Design review of a nanobody against a DUF2442 domain-containing protein

The nanobody covers a mainly helical surface of its target, a DUF2442 domain-containing protein. Charged and hydrophobic side chains lie side by side on these helices, and the site extends onto neighbouring strands. All structures here are computed, and every verdict on binding comes from a prediction, not a measurement.

Target sequence: MLEAVPSQNVPYGADQTLFVVIDRRDKGKEIRVERYDLDTTISELVAGCFNDPIKVISFNTLEHWMKDISIDVAGEIRARCDIDGIRLPDYLSDFVESHS

Starting nanobody: QVQLQESGGGLVQPGGSLRLSCAASGFTVSDYNMYWVRQAPEKGLEWVSTIFSNSGYTGYKDSVKGRFTVSRDNAKNTLYLQMNSLKPEDAAQYYCARTDNNDGVLGYRGQGTQVTVSS

The two are predicted to dock like this:
Amino acid sequence: MLEAVPSQNVPYGADQTLFVVIDRRDKGKEIRVERYDLDTTISELVAGCFNDPIKVISFNTLEHWMKDISIDVAGEIRARCDIDGIRLPDYLSDFVESHS
Amino acid sequence: QVQLQESGGGLVQPGGSLRLSCAASGFTVSDYNMYWVRQAPEKGLEWVSTIFSNSGYTGYKDSVKGRFTVSRDNAKNTLYLQMNSLKPEDAAQYYCARTDNNDGVLGYRGQGTQVTVSS
Repeated sequence: MLEAVPSQNVPYGADQTLFVVIDRRDKGKEIRVERYDLDTTISELVAGCFNDPIKVISFNTLEHWMKDISIDVAGEIRARCDIDGIRLPDYLSDFVESHS
Repeated sequence: QVQLQESGGGLVQPGGSLRLSCAASGFTVSDYNMYWVRQAPEKGLEWVSTIFSNSGYTGYKDSVKGRFTVSRDNAKNTLYLQMNSLKPEDAAQYYCARTDNNDGVLGYRGQGTQVTVSS
């Protein structure tokens, strides 16, 4: 799996950052989907791997800070769709409009 | 007015390095997601790298990850692309870019700078 090897029972290194998608699922339940790579997270968003993404948060588990990066991610999704010459996927329209 | 000017391109051997610069005026580079894109002859525009405005995180096309590094110097209002281990496939006209407001497209970019790899 992802091979971070932390000193605790958490597989994270000294400066590990997680990228967490808050994804709304069936019946309005919000779940946290964690990834260790921002490029992967964005590629999965564009590819339709989530149901109803609400936010993307970066989270440093060692330094104990978090940052909402949804605006950055929404901008990147728009740019990638523009470069690829495709329309924004419908399921992402609320996310992108909310974070513009 | 928004202007971007790329520089630092040139001829380099495979395995060599170049550092591209992008001087910006008319806006603050840290306020926008900034992009490096490239275009080889007779090919479409290709995304290379992004540096994010809000977070400062970076993203890279898979084929350049580990070899290219995007950065910015906010004091000089300048974007950089450090290109190491260059391959013939990297030869292209390189542009730095910023989106415009409504089109969401890379509507602001410079004239580009040419990177040529090998003889």

Each round mutates the incumbent, the best nanobody so far. Residues belong to the nanobody unless marked as the target's.

Round 1 pairs a CDR1 mutation with one in CDR3, p.Asp31Ser/p.Val105Arg. Asp31 has no lasting contact, while Val105 rests against target Asp82. The modelled interface improves, and both mutations are kept. Arg105 adds a salt bridge to that packing and Ser31 stays free, so charge pairing is the likelier cause, although neither mutation is tested alone.

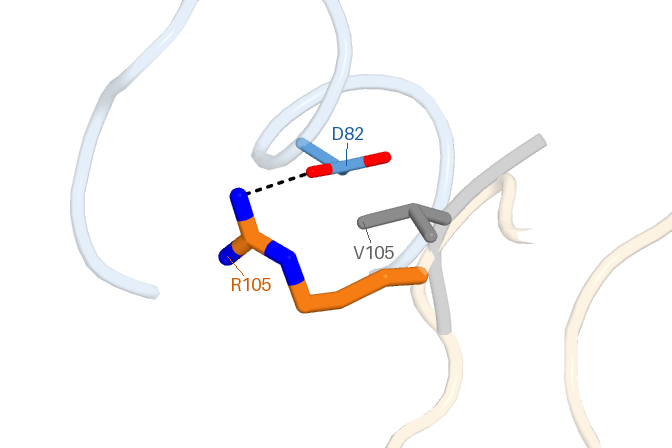
p.Val105Arg beside target Asp82, with the old side chain gray, the new one orange and target residues blue. Dashes in these pictures mark polar contacts in a single prediction; the discussion ignores those that don't recur across predictions.

Round 2 tries p.Tyr35Ile/p.Ser53Arg. Tyr35 in CDR1 lies against target Ala79, and Ser53 in CDR2 grazes target Asp72. Predicted affinity is far lower, with no reliable binding pose. Either losing the ring or adding a bulky arginine could be responsible.

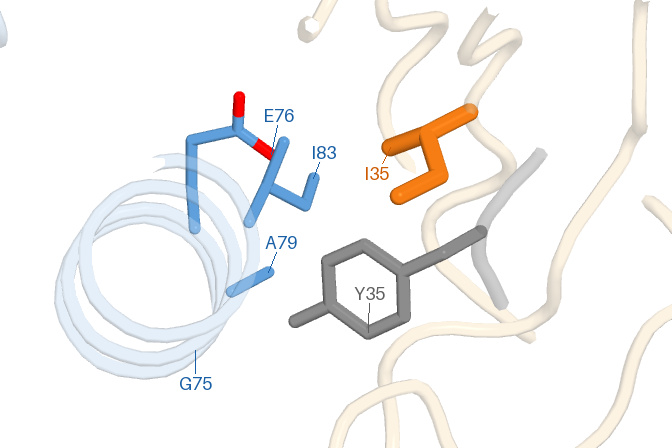
p.Tyr35Ile with target Glu76, Ala79 and Ile83.

In round 3, p.Gly59His/p.Gly104Tyr replaces two glycines, the first just reaching target Asp39 and the second target Arg78 and Ala79. The variant comes out behind in the prediction. His59 meets target Leu38 and Asp39 and hydrogen-bonds to target Glu76, while Tyr104 leans on target Arg78. Despite some further new contacts, Phe52 loses target Ile42 and Tyr57 loses target Phe19 and Leu38, suggesting that the added bulk disturbs CDR2's hydrophobic packing.

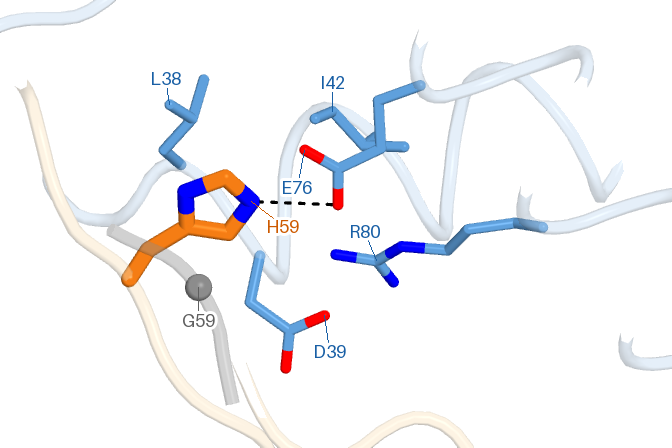
p.Gly59His among target Leu38, Asp39 and Glu76.

Round 4 makes p.Asn33Asp/p.Leu106Ile. Asn33 hydrogen-bonds to the backbone of target Asp72; Leu106 touches target Ile83 and has a backbone hydrogen bond to target Asp82. The modelled interface deteriorates sharply, leaving no dependable pose. Repulsion between aspartates is plausible, as is a poor fit for the β-branched isoleucine.

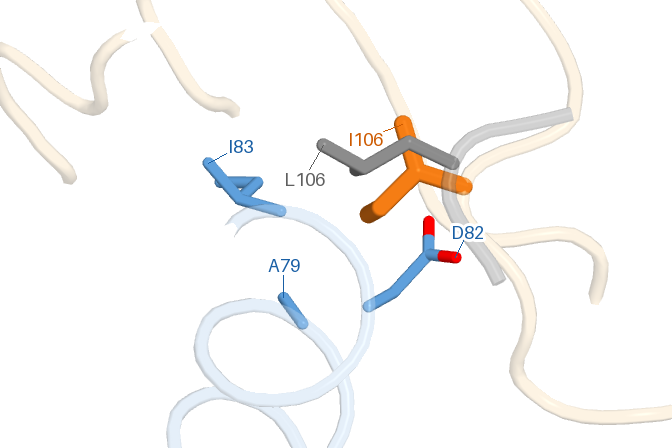
p.Leu106Ile laid onto the earlier pose, near target Asp82 and Ile83.

Round 5 tests p.Tyr57Val alone. This CDR2 tyrosine nestles among target Thr17, Phe19, Leu38, Ser58 and Ile69, hydrogen-bonding to the serine. The variant is predicted to bind far more weakly and cannot be placed with confidence. Valine is probably too short to fill this largely hydrophobic patch.

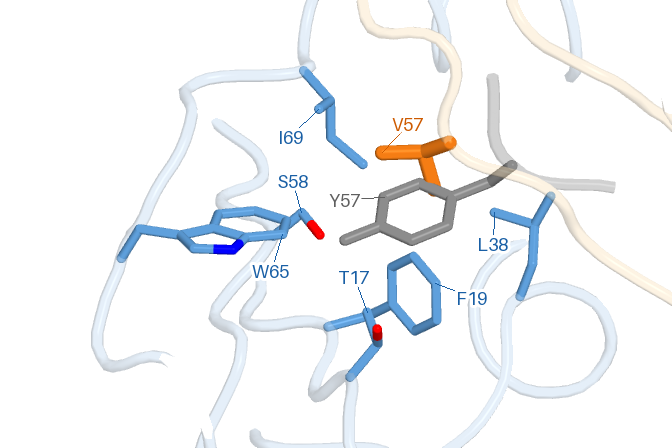
p.Tyr57Val facing target Phe19, Leu38, Ser58 and Ile69.

Round 6 introduces p.Asn54Tyr in CDR2, where the asparagine makes backbone hydrogen bonds to target Lys67 and Asp72 and a side-chain bond to the latter. Predicted affinity is higher, and Tyr54 joins the incumbent. It keeps the backbone bond to target Asp72 and lies against target Lys67 and Ile71. The broad ring apparently buries enough surface to outweigh the lost polar contacts.

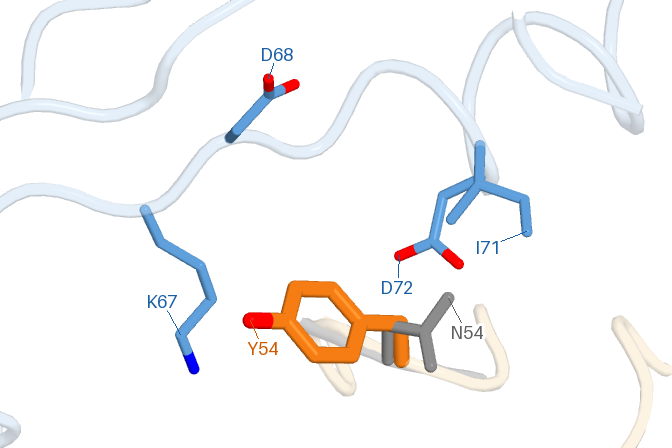
p.Asn54Tyr beside target Lys67, Ile71 and Asp72.

Round 7, p.Tyr54Asp/p.Tyr57Ser, changes both that tyrosine and the one lying on target Phe19 and Leu38. The pair falls far behind in the prediction, without a settled pose. Small polar residues presumably cannot replace the rings' packing, and Asp54 may also repel target Asp72.

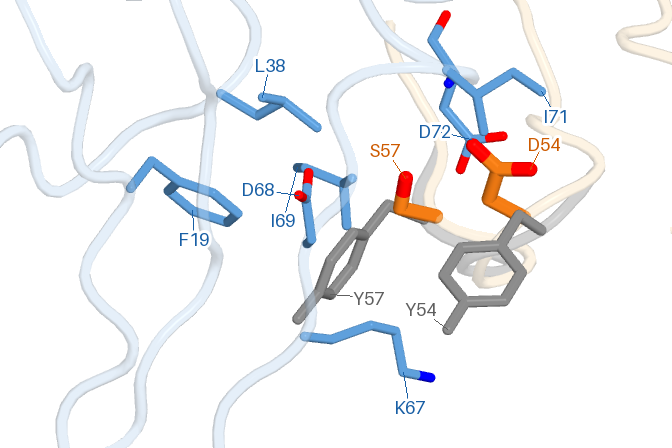
p.Tyr54Asp/p.Tyr57Ser laid onto the earlier pose, with target Phe19, Leu38, Lys67 and Asp72.

Round 8 brings p.Ser55His/p.Gly104Glu. Ser55 hydrogen-bonds to target Asp72 through backbone and side chain, and Gly104 skims target Arg78 and Ala79. The variant is predicted to bind more tightly, so both mutations carry forward. Glu104 forms a salt bridge with target Arg78, while His55 has no steady partner.

The pose also shifts. Asn33, Phe52 and Tyr54 give up contacts with target Asp72, Tyr35 gains target Glu76 and Ile83, and framework Leu45 reaches that isoleucine too. The new charge pair and the reseating on the helix may both contribute, but the two mutations cannot be separated.

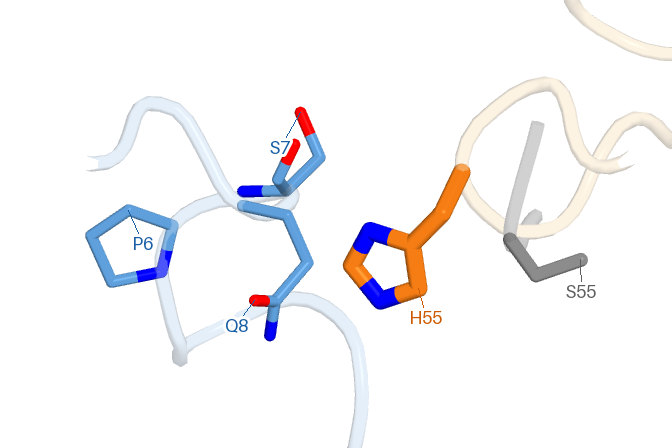
p.Ser55His with target Pro6, Ser7 and Gln8, the old binder laid onto the new pose.

Round 9 tries p.Tyr35Phe/p.Tyr54Ser. Tyr35 now covers target Glu76, Ala79 and Ile83, hydrogen-bonding to the glutamate; Tyr54 covers target Ser58, Lys67 and Ile69, hydrogen-bonding to the serine. Predicted affinity is much lower, and no trustworthy pose emerges. Losing a hydroxyl at one site and a ring at the other could weaken both patches.

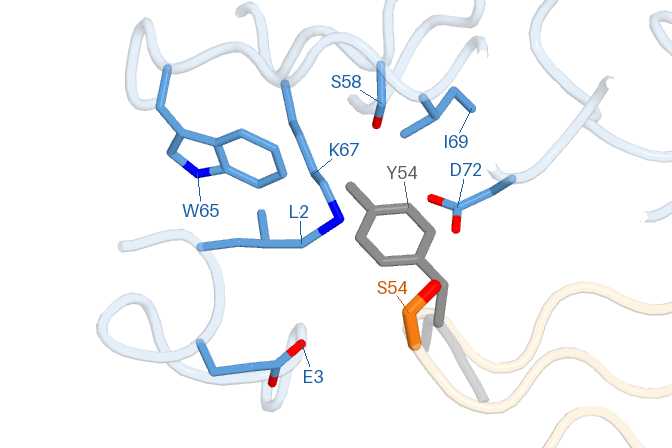
p.Tyr54Ser laid onto the earlier pose, near target Ser58, Lys67 and Ile69.

In round 10, p.Tyr54Ile/p.Thr58His replaces the same Tyr54 along with a threonine that only brushes target Asp39. The modelled interface deteriorates greatly. His58 remains just as peripheral, whereas Ile54 touches target Asp72 instead of the tyrosine's partners, which points to the missing ring as the likelier cause.

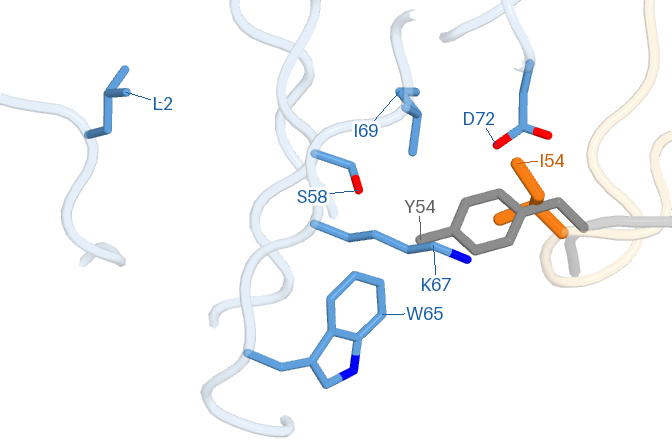
p.Tyr54Ile with target Ser58, Lys67, Ile69 and Asp72.

Round 11 makes p.Thr50Asp/p.Glu104Met. Thr50 in CDR2 sits against target Glu76 and hydrogen-bonds to it, while Glu104 pairs with target Arg78. Binding is predicted to be weaker. Asp50 gains a salt bridge to target Arg80 but puts a negative charge beside target Glu76, and Met104 trades its predecessor's salt bridge for contact with target Ile83. Either electrostatic cost could explain the result.

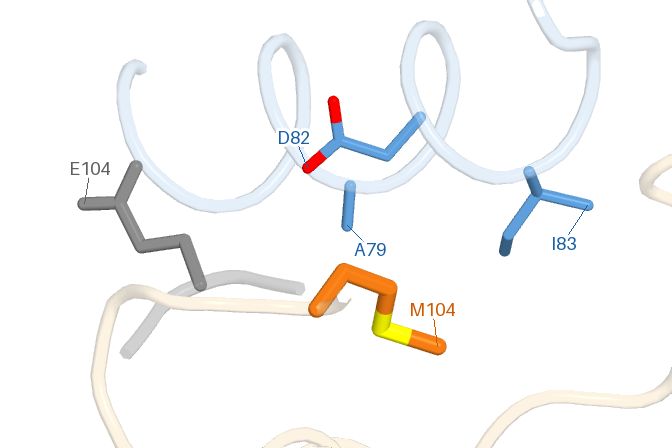
p.Glu104Met near target Ala79, Asp82 and Ile83, the old binder laid onto the new pose.

Round 12, p.Thr50Ile/p.Phe52Tyr, alters two neighbours of target Glu76, of which Phe52 also touches target Leu38 and Ile42. It comes out far behind in the prediction, its placement uncertain. Isoleucine cannot supply the threonine's hydrogen bond, and the added tyrosine hydroxyl may fit poorly among hydrophobic residues.

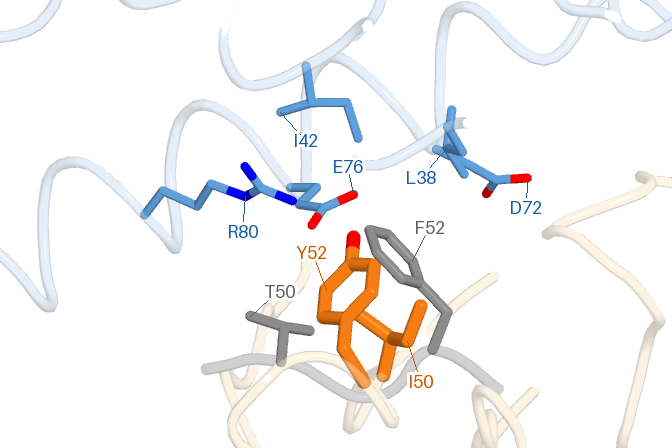
p.Thr50Ile/p.Phe52Tyr with target Leu38, Ile42 and Glu76.

Round 13 applies p.Tyr35Phe/p.Tyr54Phe to the tyrosines that hydrogen-bond to target Glu76 and Ser58. Predicted affinity is lower. Both rings keep their packing, and Phe54 adds target Trp65, but both hydrogen bonds disappear, suggesting that at least one hydroxyl is useful. The loss is milder than in round 9, which differs only in having Ser54, so the ring at 54 appears valuable in itself.

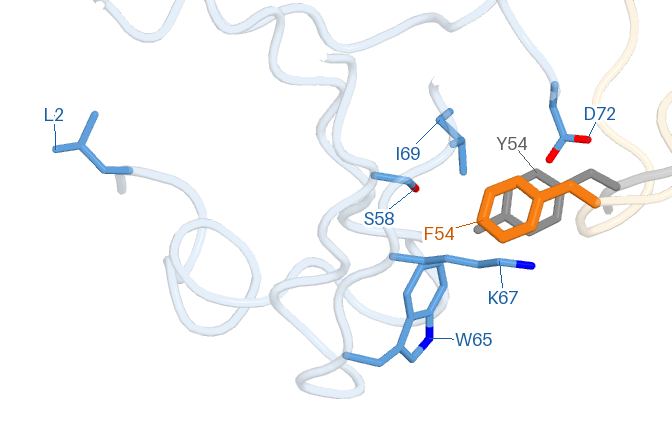
p.Tyr54Phe among target Ser58, Trp65, Lys67 and Ile69.

Round 14 tests p.Thr50Ser/p.Glu104Asp, changing the partners of target Glu76 and Arg78. Predicted affinity is about the same, and the incumbent stays. Ser50 retains the hydrogen bond, and Asp104 retains the salt bridge while also touching target Gly75. The hydroxyl and the negative charge seem to matter more than exact size.

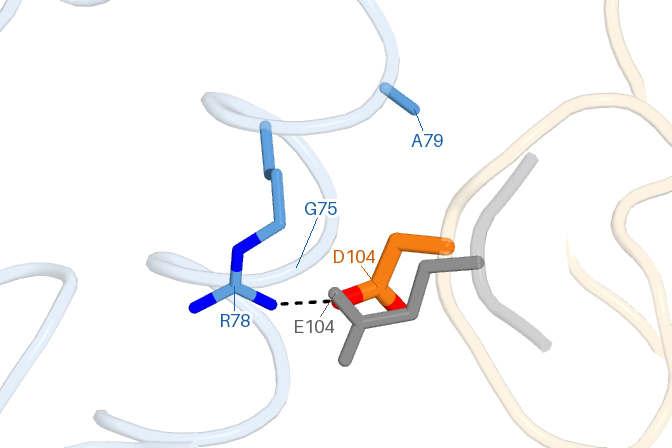
p.Glu104Asp beside target Gly75, Arg78 and Ala79.

Round 15, p.Tyr54Asn/p.His55Ser, restores two starting residues, replacing the ring on target Ser58, Lys67 and Ile69 and an unengaged histidine. The variant is predicted to bind much more weakly. Hydrogen bonds to target Asp72 return, but the pose shifts and Tyr35 loses target Glu76 and Ile83. The restored bonds appear to be a poor exchange for the tyrosines' contacts.

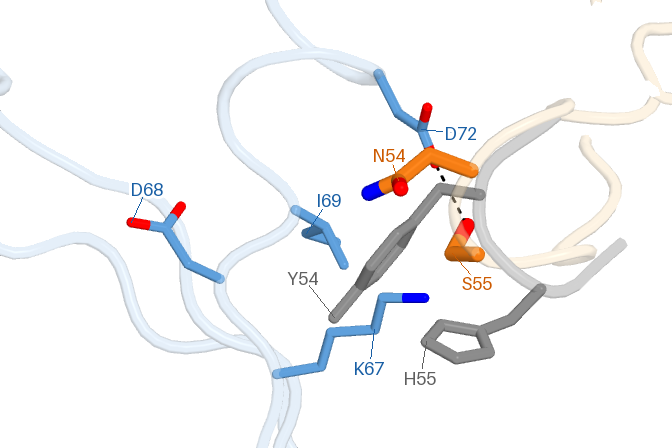
p.Tyr54Asn/p.His55Ser near target Lys67 and Asp72, the old binder laid onto the new pose.

Round 16 examines p.Tyr35Leu alone, at the ring spanning target Glu76, Ala79 and Ile83. The modelled interface deteriorates severely. Leu35 scarcely reaches the last two and has no bond to the glutamate, while Leu45 loses target Ile83. Hydrophobicity without the tyrosine's reach and hydroxyl seems insufficient.

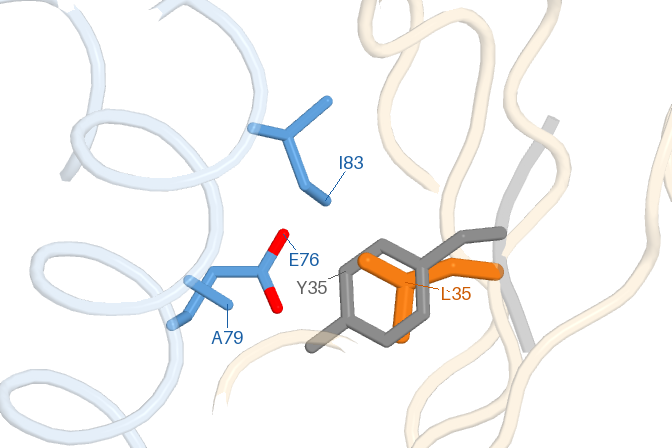
p.Tyr35Leu facing target Glu76, Ala79 and Ile83.

In round 17, p.Thr50Lys replaces the threonine bonded to target Glu76. Predicted affinity is far lower, and the complex has no reliable arrangement. Although its charge complements the glutamate, lysine may be too long for this space and may be repelled by target Arg80.

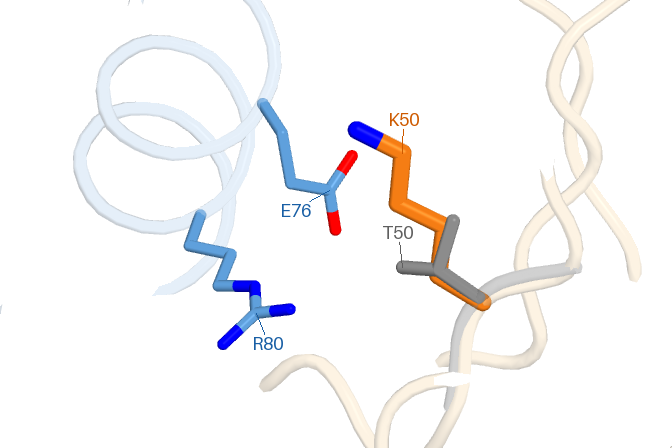
p.Thr50Lys laid onto the earlier pose, with target Glu76 and Arg80.

Round 18 tries p.Tyr35Asn/p.His55Asn, changing the ring over target Ala79 and the histidine without a steady contact. The variant lands far behind in the prediction, with no convincing pose. Given round 16, shortening residue 35 is the more probable cause, though a role for Asn55 cannot be excluded.

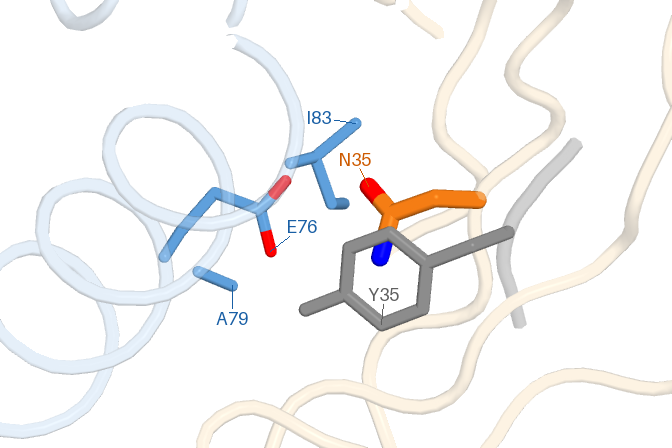
p.Tyr35Asn with target Glu76, Ala79 and Ile83.

Round 19 makes p.Thr50His, again at the hydroxyl partner of target Glu76. Binding is predicted to be far weaker, and the pose is unresolved. Histidine can form hydrogen bonds, but its ring probably crowds a site that accommodates threonine or serine.

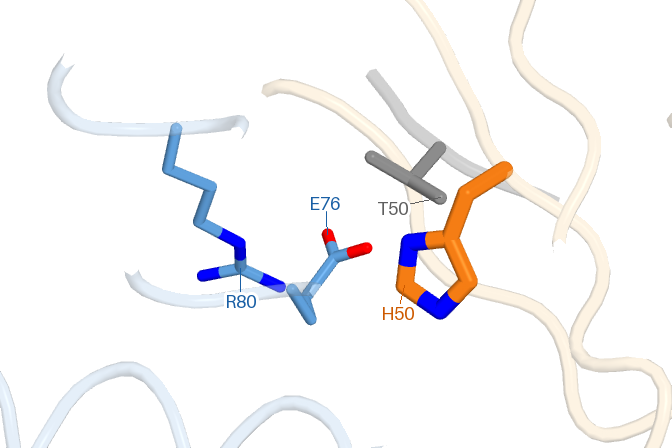
p.Thr50His beside target Glu76 and Arg80.

The best design is the incumbent from round 8, carrying p.Asp31Ser/p.Asn54Tyr/p.Ser55His/p.Gly104Glu/p.Val105Arg. It comes out far ahead of the start in the prediction, with a confidently modelled interface.

Final nanobody: QVQLQESGGGLVQPGGSLRLSCAASGFTVSSYNMYWVRQAPEKGLEWVSTIFSYHGYTGYKDSVKGRFTVSRDNAKNTLYLQMNSLKPEDAAQYYCARTDNNDERLGYRGQGTQVTVSS

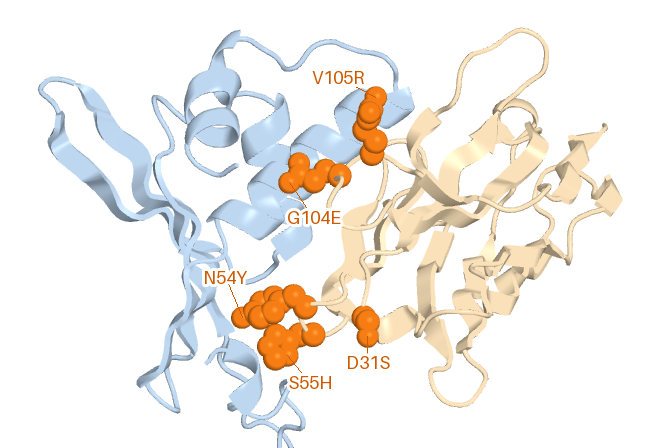
The whole final complex, with the target pale blue, the binder pale orange and side chains that differ from the start as orange spheres.

Against this target, the predictions favor aromatic residues on several patches: Tyr35 over target Glu76, Ala79 and Ile83, Tyr54 against target Ser58, Lys67 and Ile69, and Tyr57 on target Phe19 and Leu38. Phe52, never varied alone, covers target Leu38 and Ile42. Framework Val37, Leu45 and Trp47 join Leu106 around target Ile83, while Tyr60 and Lys65 make polar contacts with target Asp39.

The predictions also favor a small hydroxyl-bearing residue at 50 for target Glu76 and, on the evidence of paired mutations, an acid at 104 for target Arg78. Ser31, His55 and Arg105 have no steady contact in the final model, so their individual value is uncertain. The changes to avoid are non-aromatic residues at 35, 54 or 57, bulky or charged ones at 50, and probably any added bulk that lifts CDR2 off its hydrophobic patch.